Substitutions in a nanobody designed against an ester cyclase

The target is an ester cyclase.

Target sequence: MSELQDLVEELYRQFSEDDWADAERIFSPDVVTVAPGSEPLHGVEPFKAYAAGFHRAAPDARIALTQVVAESGTAIACEGVFSGTNTGPLVGPMGELPATGRSFELPFCDVFDVEEGKITSHRVYFDQMAFLGQLGLIPGQ

Starting nanobody, numbered sequentially along the chain: DVQLVESGGGLVQPGGSLRLSCAASESNIIFYDMAWYRQGPGEQRELVAVIGIGGTPNYADSVKGRFTISRDNAKNMVYLLMSNLRPEDTAVYYCNRLMAGPWGQGTQVTVSS

This is the structural model for those sequences.
Amino acid sequence: MSELQDLVEELYRQFSEDDWADAERIFSPDVVTVAPGSEPLHGVEPFKAYAAGFHRAAPDARIALTQVVAESGTAIACEGVFSGTNTGPLVGPMGELPATGRSFELPFCDVFDVEEGKITSHRVYFDQMAFLGQLGLIPGQ
Amino acid sequence: DVQLVESGGGLVQPGGSLRLSCAASESNIIFYDMAWYRQGPGEQRELVAVIGIGGTPNYADSVKGRFTISRDNAKNMVYLLMSNLRPEDTAVYYCNRLMAGPWGQGTQVTVSS
């Protein structure tokens, strides 16, 4: 529909297919990614490493766009769903945790800034407690 | 970079109490779920307690009813009040954001008769 939405859908496709061969077509080399629980990730390679952690934990992981919430000039805000099955190890504060076998379905919000047809800022919002809770990794739940 | 400094550990007798403190210096903790972890000798680090952004706590079964996690967002501090301590609570205790590294120095708690 919009050129900004096309970039987001391409990002979600590259993530879902675990295929970053064309990442430079959608990301500025200086892109900054901010996500829950991490320091800002500077550049495409740290973002790809962040994404790879999810695919290691859930090889069937997918993200799907559910709604474009707002679009203004060179910025777009989206809602989506992150889903998969935890059949691989999850790297966390306690080291590598064995797979739990549990499925998850997690709503999230992404906000992007785009310059010259490439993403320069990627800000990810999701409920970490909900995610870890679905996997059975929050104690006493 | 978020720097977190743990303090308040020490040597106590079984049944004793300690309050651990975690001071954050570079980021405002109001945006993060915060957690206490511990690592005993030769053991893997384990999650002991977590406190959500909204203040909801969760505890490992081994410490539930004895430990209380709290946060003071105005002071940028997280606390772990440990009561009725047992020898198996002996460990280095670490504070961090939920699902984050790297680790600080931690604070040693030793429970010994």
């Amino acid at each position: 529909m919009s050129e900004l939405q096309d970039l987001v859908e391409e990002l979600y496709r590259q993530f879902s297919e675990d295929d970053w061969a064309d990442a430079e077509r959608i990301f500025s080399p200086d892109v900054v990614t901010v996500a829950p629980g991490s320091e800002p990730l500077h550049g495409v390679e740290p973002f790809k490493a962040y994404a790879a952690g999810f695919h290691r934990a859930a090889p069937d992981a997918r993200i799907a766009l559910t709604q474009v919430v707002a679009e203004s000039g060179t910025a777009i805000a989206c809602e989506g769903v992150f889903s998969g099955t935890n059949t691989g190890p999850l790297v966390g504060p306690m080291g590598e945790l064995p797979a739990t076998g549990r499925s998850f379905e997690l709503p999230f919000c992404d906000v992007f800034d785009v310059e010259e047809g490439k993403i320069t800022s990627h800000r990810v919002y999701f409920d970490q407690m909900a995610f870890l809770g679905q996997l059975g990794l929050i104690p006493g739940q | 970079d978020v720097q977190l400094v743990e303090s308040g550990g020490g040597l106590v007798q079984p049944g004793g109490s300690l309050r651990l403190s975690c001071a954050a210096s570079e980021s405002n903790i109001i945006f993060y779920d915060m957690a206490w972890y511990r690592q005993g000798p030769g053991e893997q680090r384990e999650l002991v307690a977590v406190i959500g952004i909204g203040g909801t706590p969760n505890y490992a079964d081994s410490v539930k009813g004895r430990f209380t996690i709290s946060r003071d967002n105005a002071k940028n501090m997280v606390y772990l009040l440990m009561s009725n301590l047992r020898p198996e609570d002996t460990a280095v205790y670490y504070c961090n954001r939920l699902m984050a590294g790297p680790w600080g120095q931690g604070t040693q708690v030793t429970v010994s008769s």

All structures and changes in binding described here are computational predictions, and none has been checked by measurement.

The first mutant is D33G, in CDR1, where the binder's Asp33 rests against the target's Met129. It is predicted to be very harmful. No reliable bound arrangement emerges, so the reason is a guess: glycine may leave a gap beside the methionine and loosen the loop.

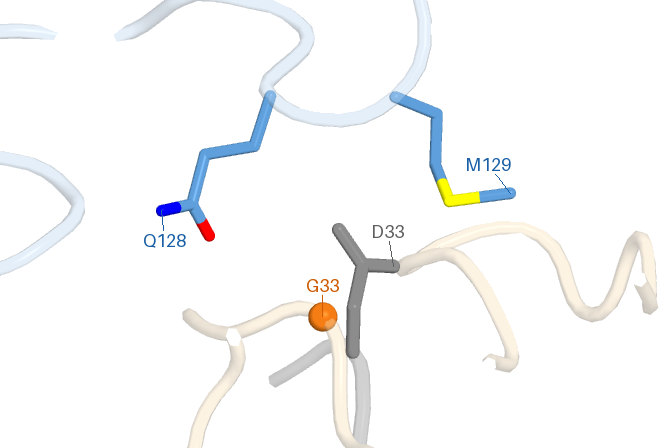
D33G near the target's Gln128 and Met129, with the old side chain gray, the new one orange and target residues blue. Throughout, dashed lines are the polar contacts of just the one model drawn; the text follows the consensus of the predictions, so the two can differ.

D33Y replaces the same Met129 contact with an aromatic ring. This too is predicted to be strongly harmful, and again the docking is uncertain. Tyrosine may be too large for the space.

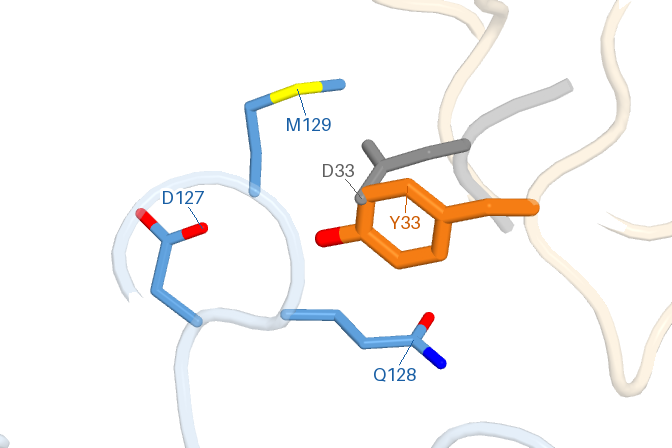
D33Y near the target's Asp127, Gln128 and Met129.

In CDR3, A100G removes a methyl group that just grazes the target's Gly37 and Pro93. The prediction is that this is harmful. With no dependable model of the complex, I can only suggest that even light packing matters here, or that glycine makes the loop too flexible.

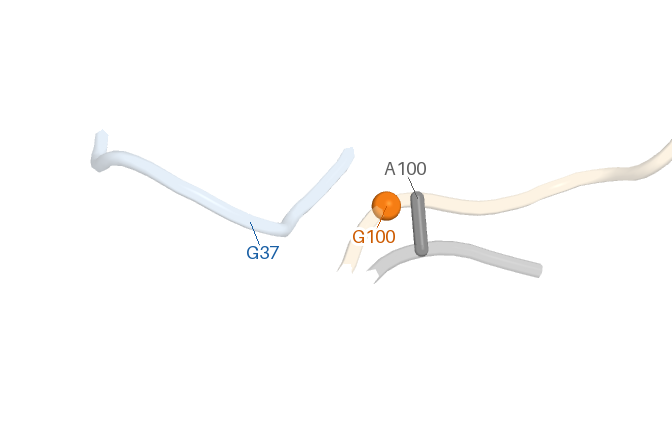
A100G beside the target's Gly37.

T56S trims a CDR2 residue with no lasting target contact. It is predicted to be harmless but brings no gain. Serine makes no regular contact either, and the starting design remains the parent.

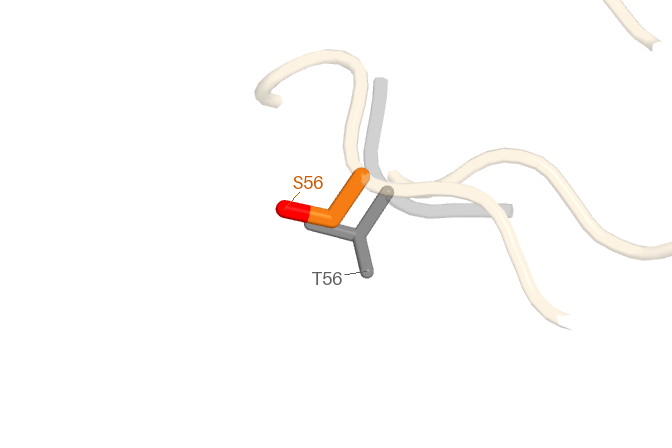
T56S, with no target residue close enough to show.

Next is G101E, at a CDR3 glycine that has no consistent hold on the target. It is predicted to be helpful, and this mutant becomes the parent. Glu101 lies against the target's Pro93, and the binder's Gln44 gains a hydrogen bond to the backbone of the target's Met94. No new salt bridge appears, so the benefit probably comes from packing along this target loop, and perhaps from a steadier CDR3.

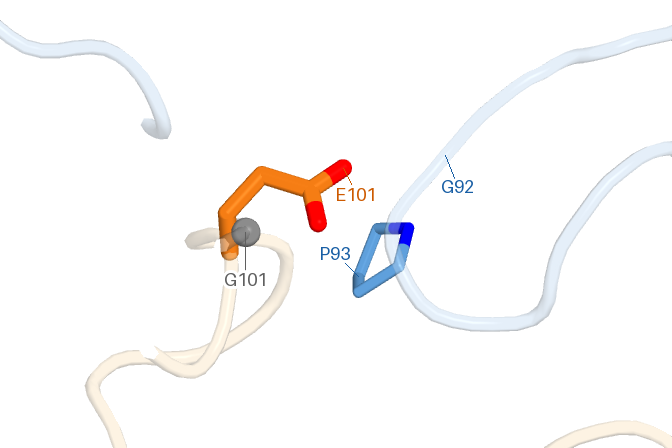
G101E beside the target's Gly92 and Pro93.

In the new parent, Asp33 touches the target's Met129 and sits near the like charge of its Asp127. D33L removes that charge, and is predicted to be harmful. The binder shifts: Leu33 meets the target's Gln128, and the binder's Phe31 picks up the target's Ser38, Glu39 and Pro40. Meanwhile the binder's Tyr37, Gln44 and Leu47 all lose the target's Met94. That loss seems to outweigh the new contacts and any relief of repulsion.

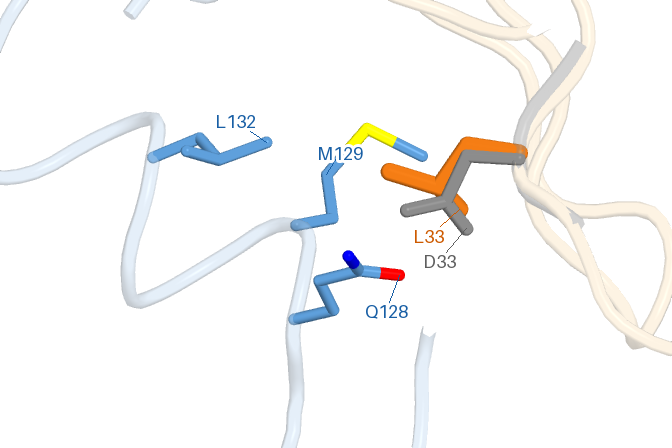
D33L with the target's Gln128, Met129 and Leu132, the old binder overlaid on the new pose.

D33G is now made in the Glu101 parent, removing the side chain that sits by the target's Met129 and Asp127. It is predicted to be harmful. Gly33 has no stable contact, although the binder's Arg97 gains a hydrogen bond to the backbone of the target's Ser38. Since glycine, tyrosine and leucine all fare worse, aspartate's shape and polarity probably suit this spot despite the nearby negative charge.

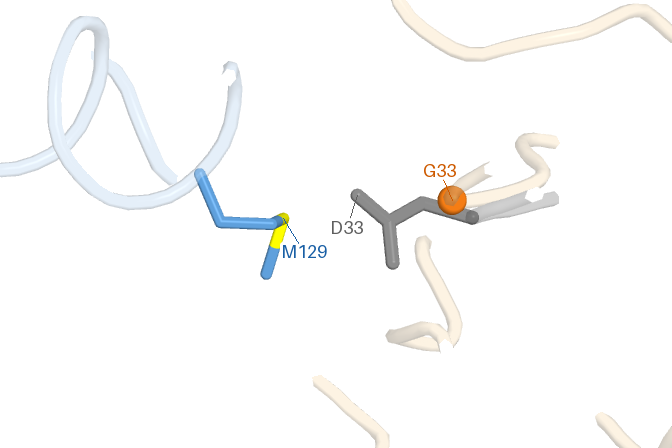
D33G beside the target's Met129.

P57I changes a CDR2 proline that makes no sustained target contact. The predicted effect is neutral, so the parent is unchanged. Ile57 also stays off the target. The binder's Thr56 now touches the target's Met129 and its Asn58 hydrogen bonds to the backbone of the target's Pro139, without a net benefit.

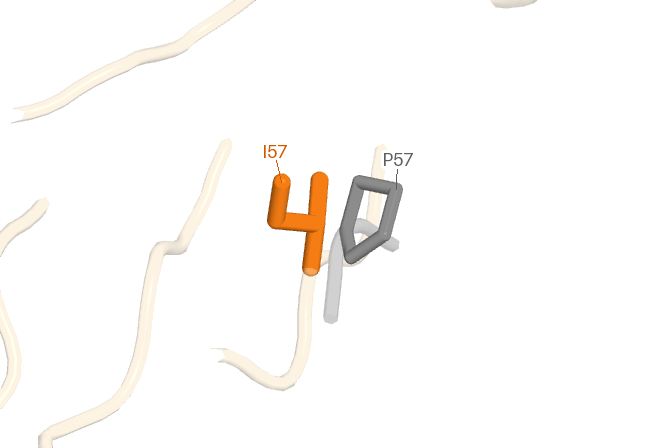
P57I, with no target residue within drawing range.

Leu98, in the binder's CDR3, nestles against the target's helical Met129 and Leu132, and its backbone hydrogen bonds to the target's Gln128. Shortening it with L98V is predicted to be harmful. Valine keeps the hydrogen bond and Met129 but no longer reaches Leu132, which likely leaves this hydrophobic patch underfilled.

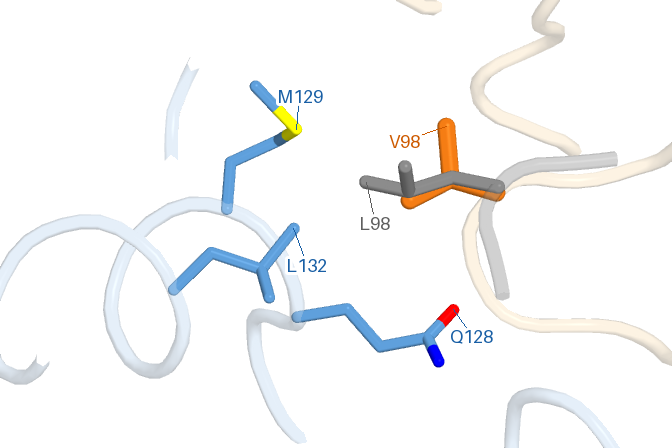
L98V facing the target's Gln128, Met129 and Leu132.

L98F puts a larger hydrophobic group against the same helical patch. It is predicted to be severely harmful. Phenylalanine touches more of the target, namely Gln128, Met129, Leu132 and Ile138, but the backbone hydrogen bond to Gln128 disappears, as does the bond from the binder's Gln44 to the target's Met94. The ring may wedge CDR3 out of position.

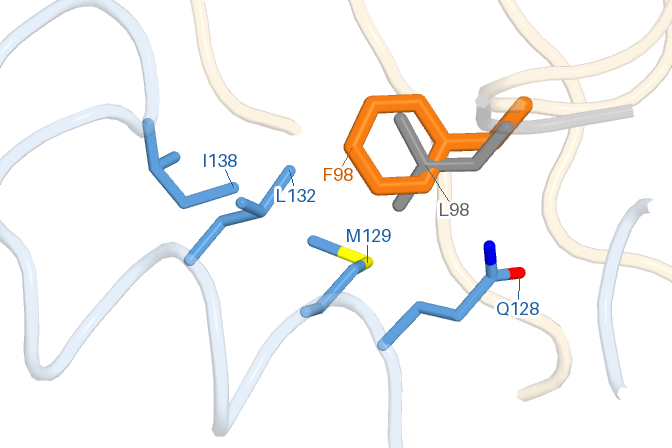
L98F among the target's Gln128, Met129, Leu132 and Ile138.

N58L makes a CDR2 residue that leans on the target's Ile138 more hydrophobic. The change is predicted to be harmful. Leu58 touches the target's Met129 and Gln141 as well as Ile138, but the binder's Tyr59 loses its backbone hydrogen bond to the target's Gly140, and the binder's Leu98 trades Met129 for packing on Gln128. The added packing apparently disturbs more useful interactions nearby.

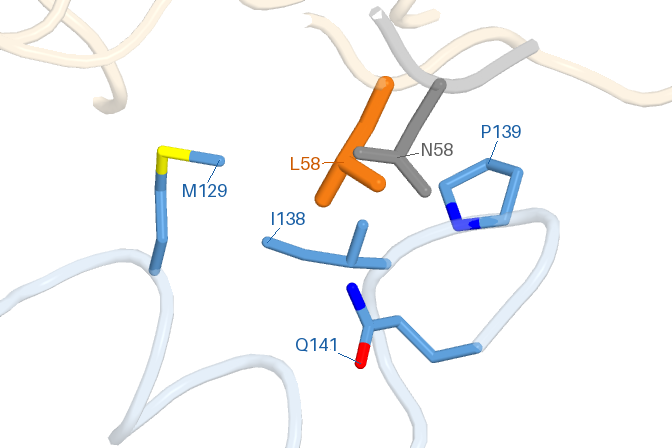
N58L with the target's Met129, Ile138, Pro139 and Gln141.

L98P returns to the leucine that covers the target's Met129 and Leu132 and bonds to its Gln128. It is predicted to be highly harmful, and the binder finds no convincing placement. Proline lacks a backbone NH and restricts the loop's shape, so it plausibly upsets both hydrogen bonding and packing.

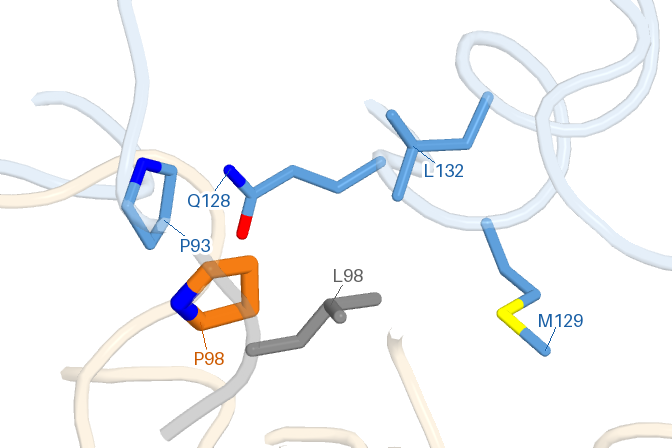
L98P near the target's Pro93, Gln128, Met129 and Leu132.

L98N offers those same target residues a polar side chain of roughly leucine's size. Here again the prediction is very harmful, with no trustworthy complex. An amide is probably a poor partner for methionine and leucine. Taken together, the variants suggest that position 98 needs both leucine's shape and its hydrophobicity.

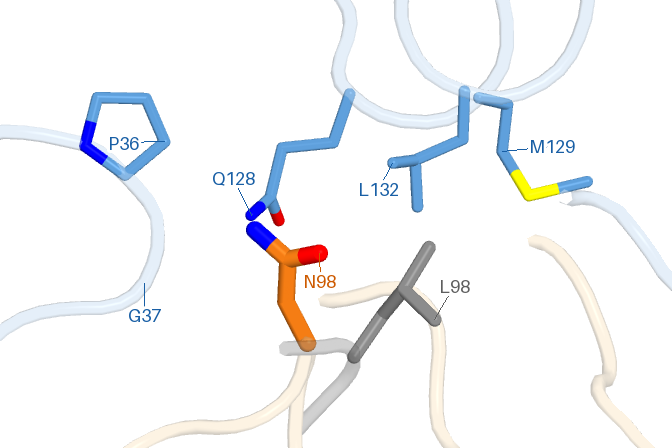
L98N overlaid on the earlier design's pose, with the target's Pro36, Gly37, Gln128, Met129 and Leu132.

A100I enlarges the alanine that only brushes the target's Gly37 and Pro93. It is predicted to be helpful, and joins G101E in the parent. Ile100 sits against the target's Gly37 and Ser38. A glycine leaves the target's backbone exposed, and the branched side chain likely covers surface that alanine could hardly reach.

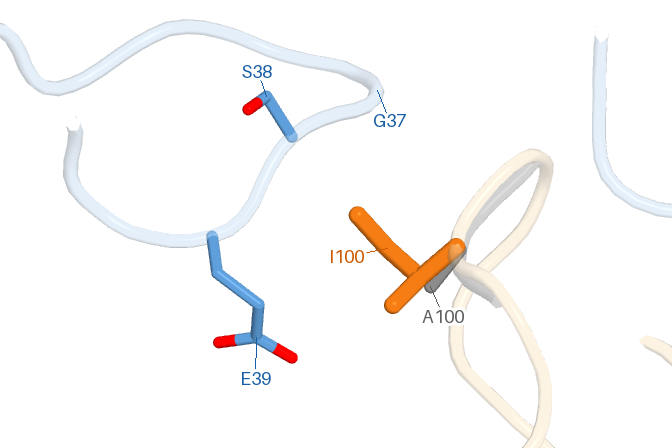
A100I beside the target's Gly37, Ser38 and Glu39.

I30A shrinks a CDR1 residue with no persistent target contact. It is predicted to be harmless, with no real improvement, and is not carried forward. Ala30 stays clear of the target too. Elsewhere, the binder's Met99 gains the target's Met94, and its Trp103 touches and hydrogen bonds to the target's Glu39, to little overall effect.

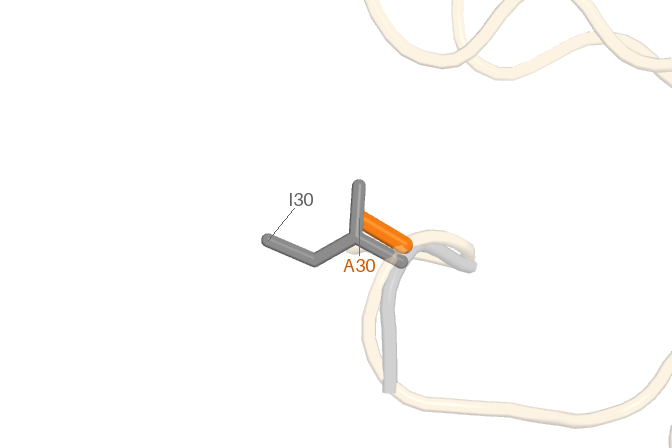
I30A, with no target residue near enough to draw.

Y59S removes the ring from a CDR2 residue whose contact is a backbone-to-backbone hydrogen bond with the target's Gly140. This substitution is predicted to be helpful and enters the parent. Serine keeps the bond. The binder's Lys64 now reaches Gly140 and its Trp103 hydrogen bonds to the target's Glu39, while its Tyr37 loses the target's Met94. The smaller residue may let the framework settle closer to the target's tail, though the contacts do not establish the cause.

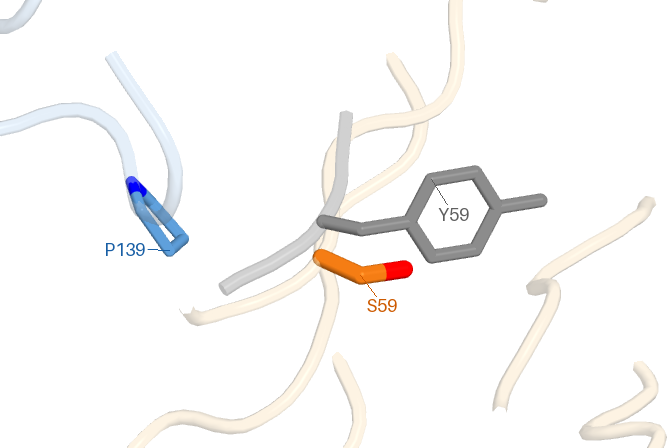
Y59S beside the target's Pro139.

I100R puts a positive charge where isoleucine covers the target's Gly37 and Ser38. It is predicted to be very harmful. Arginine keeps both contacts and adds a salt bridge to the target's Glu39, but the binder's Trp103 loses its bond to Glu39 and its Lys64 loses the target's Gly140. The binder's Arg97 already pairs with that glutamate, so a second arginine may crowd the site and cost more to desolvate than it returns.

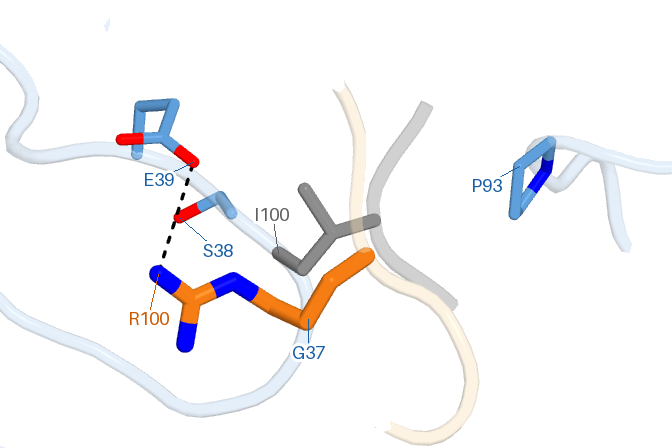
I100R with the target's Gly37, Ser38, Glu39 and Pro93.

The best design overall carries Y59S, A100I and G101E. It is predicted to bind far better than the starting nanobody, and its interface is modelled with confidence.

Final sequence: DVQLVESGGGLVQPGGSLRLSCAASESNIIFYDMAWYRQGPGEQRELVAVIGIGGTPNSADSVKGRFTISRDNAKNMVYLLMSNLRPEDTAVYYCNRLMIEPWGQGTQVTVSS

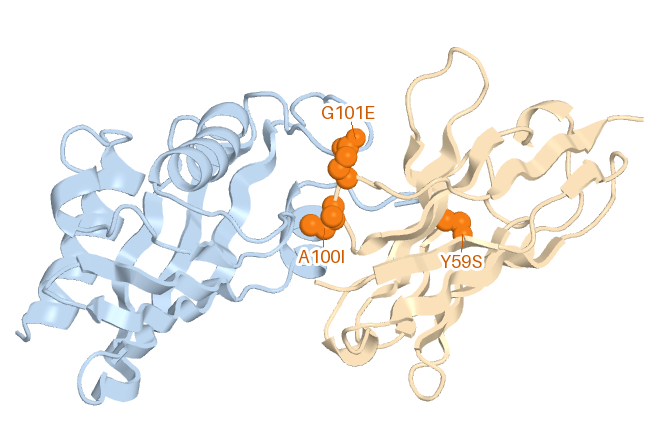
The final complex, with the target pale blue, the binder pale orange and side chains that differ from the start as orange spheres.

For this target, the predictions favor a closely fitted CDR3. That means leucine at binder position 98, against the target's helix at Gln128 and Leu132, a branched hydrophobic residue at 100 over its Gly37 and Ser38, and glutamate rather than glycine at 101 beside its Pro93. In the final model, the binder's Arg97 and Trp103 engage the target's Glu39, while its Met99 and the framework residues Tyr37, Arg45 and Leu47 hold the target's Pro93 and Met94. These positions were not varied.

Outside CDR3, the predictions favor keeping the binder's Asp33 against the target's Met129 and its Asn58 against the target's Ile138, with a small serine at 59 preserving the backbone bond to the target's Gly140. Binder positions 30, 56 and 57 tolerate the substitutions tried. The changes to avoid are glycine at 33 or 100, bulk at 33, a shorter, larger, polar or proline residue at 98, and added packing or charge that displaces existing hydrogen bonds, as leucine at 58 and arginine at 100 do.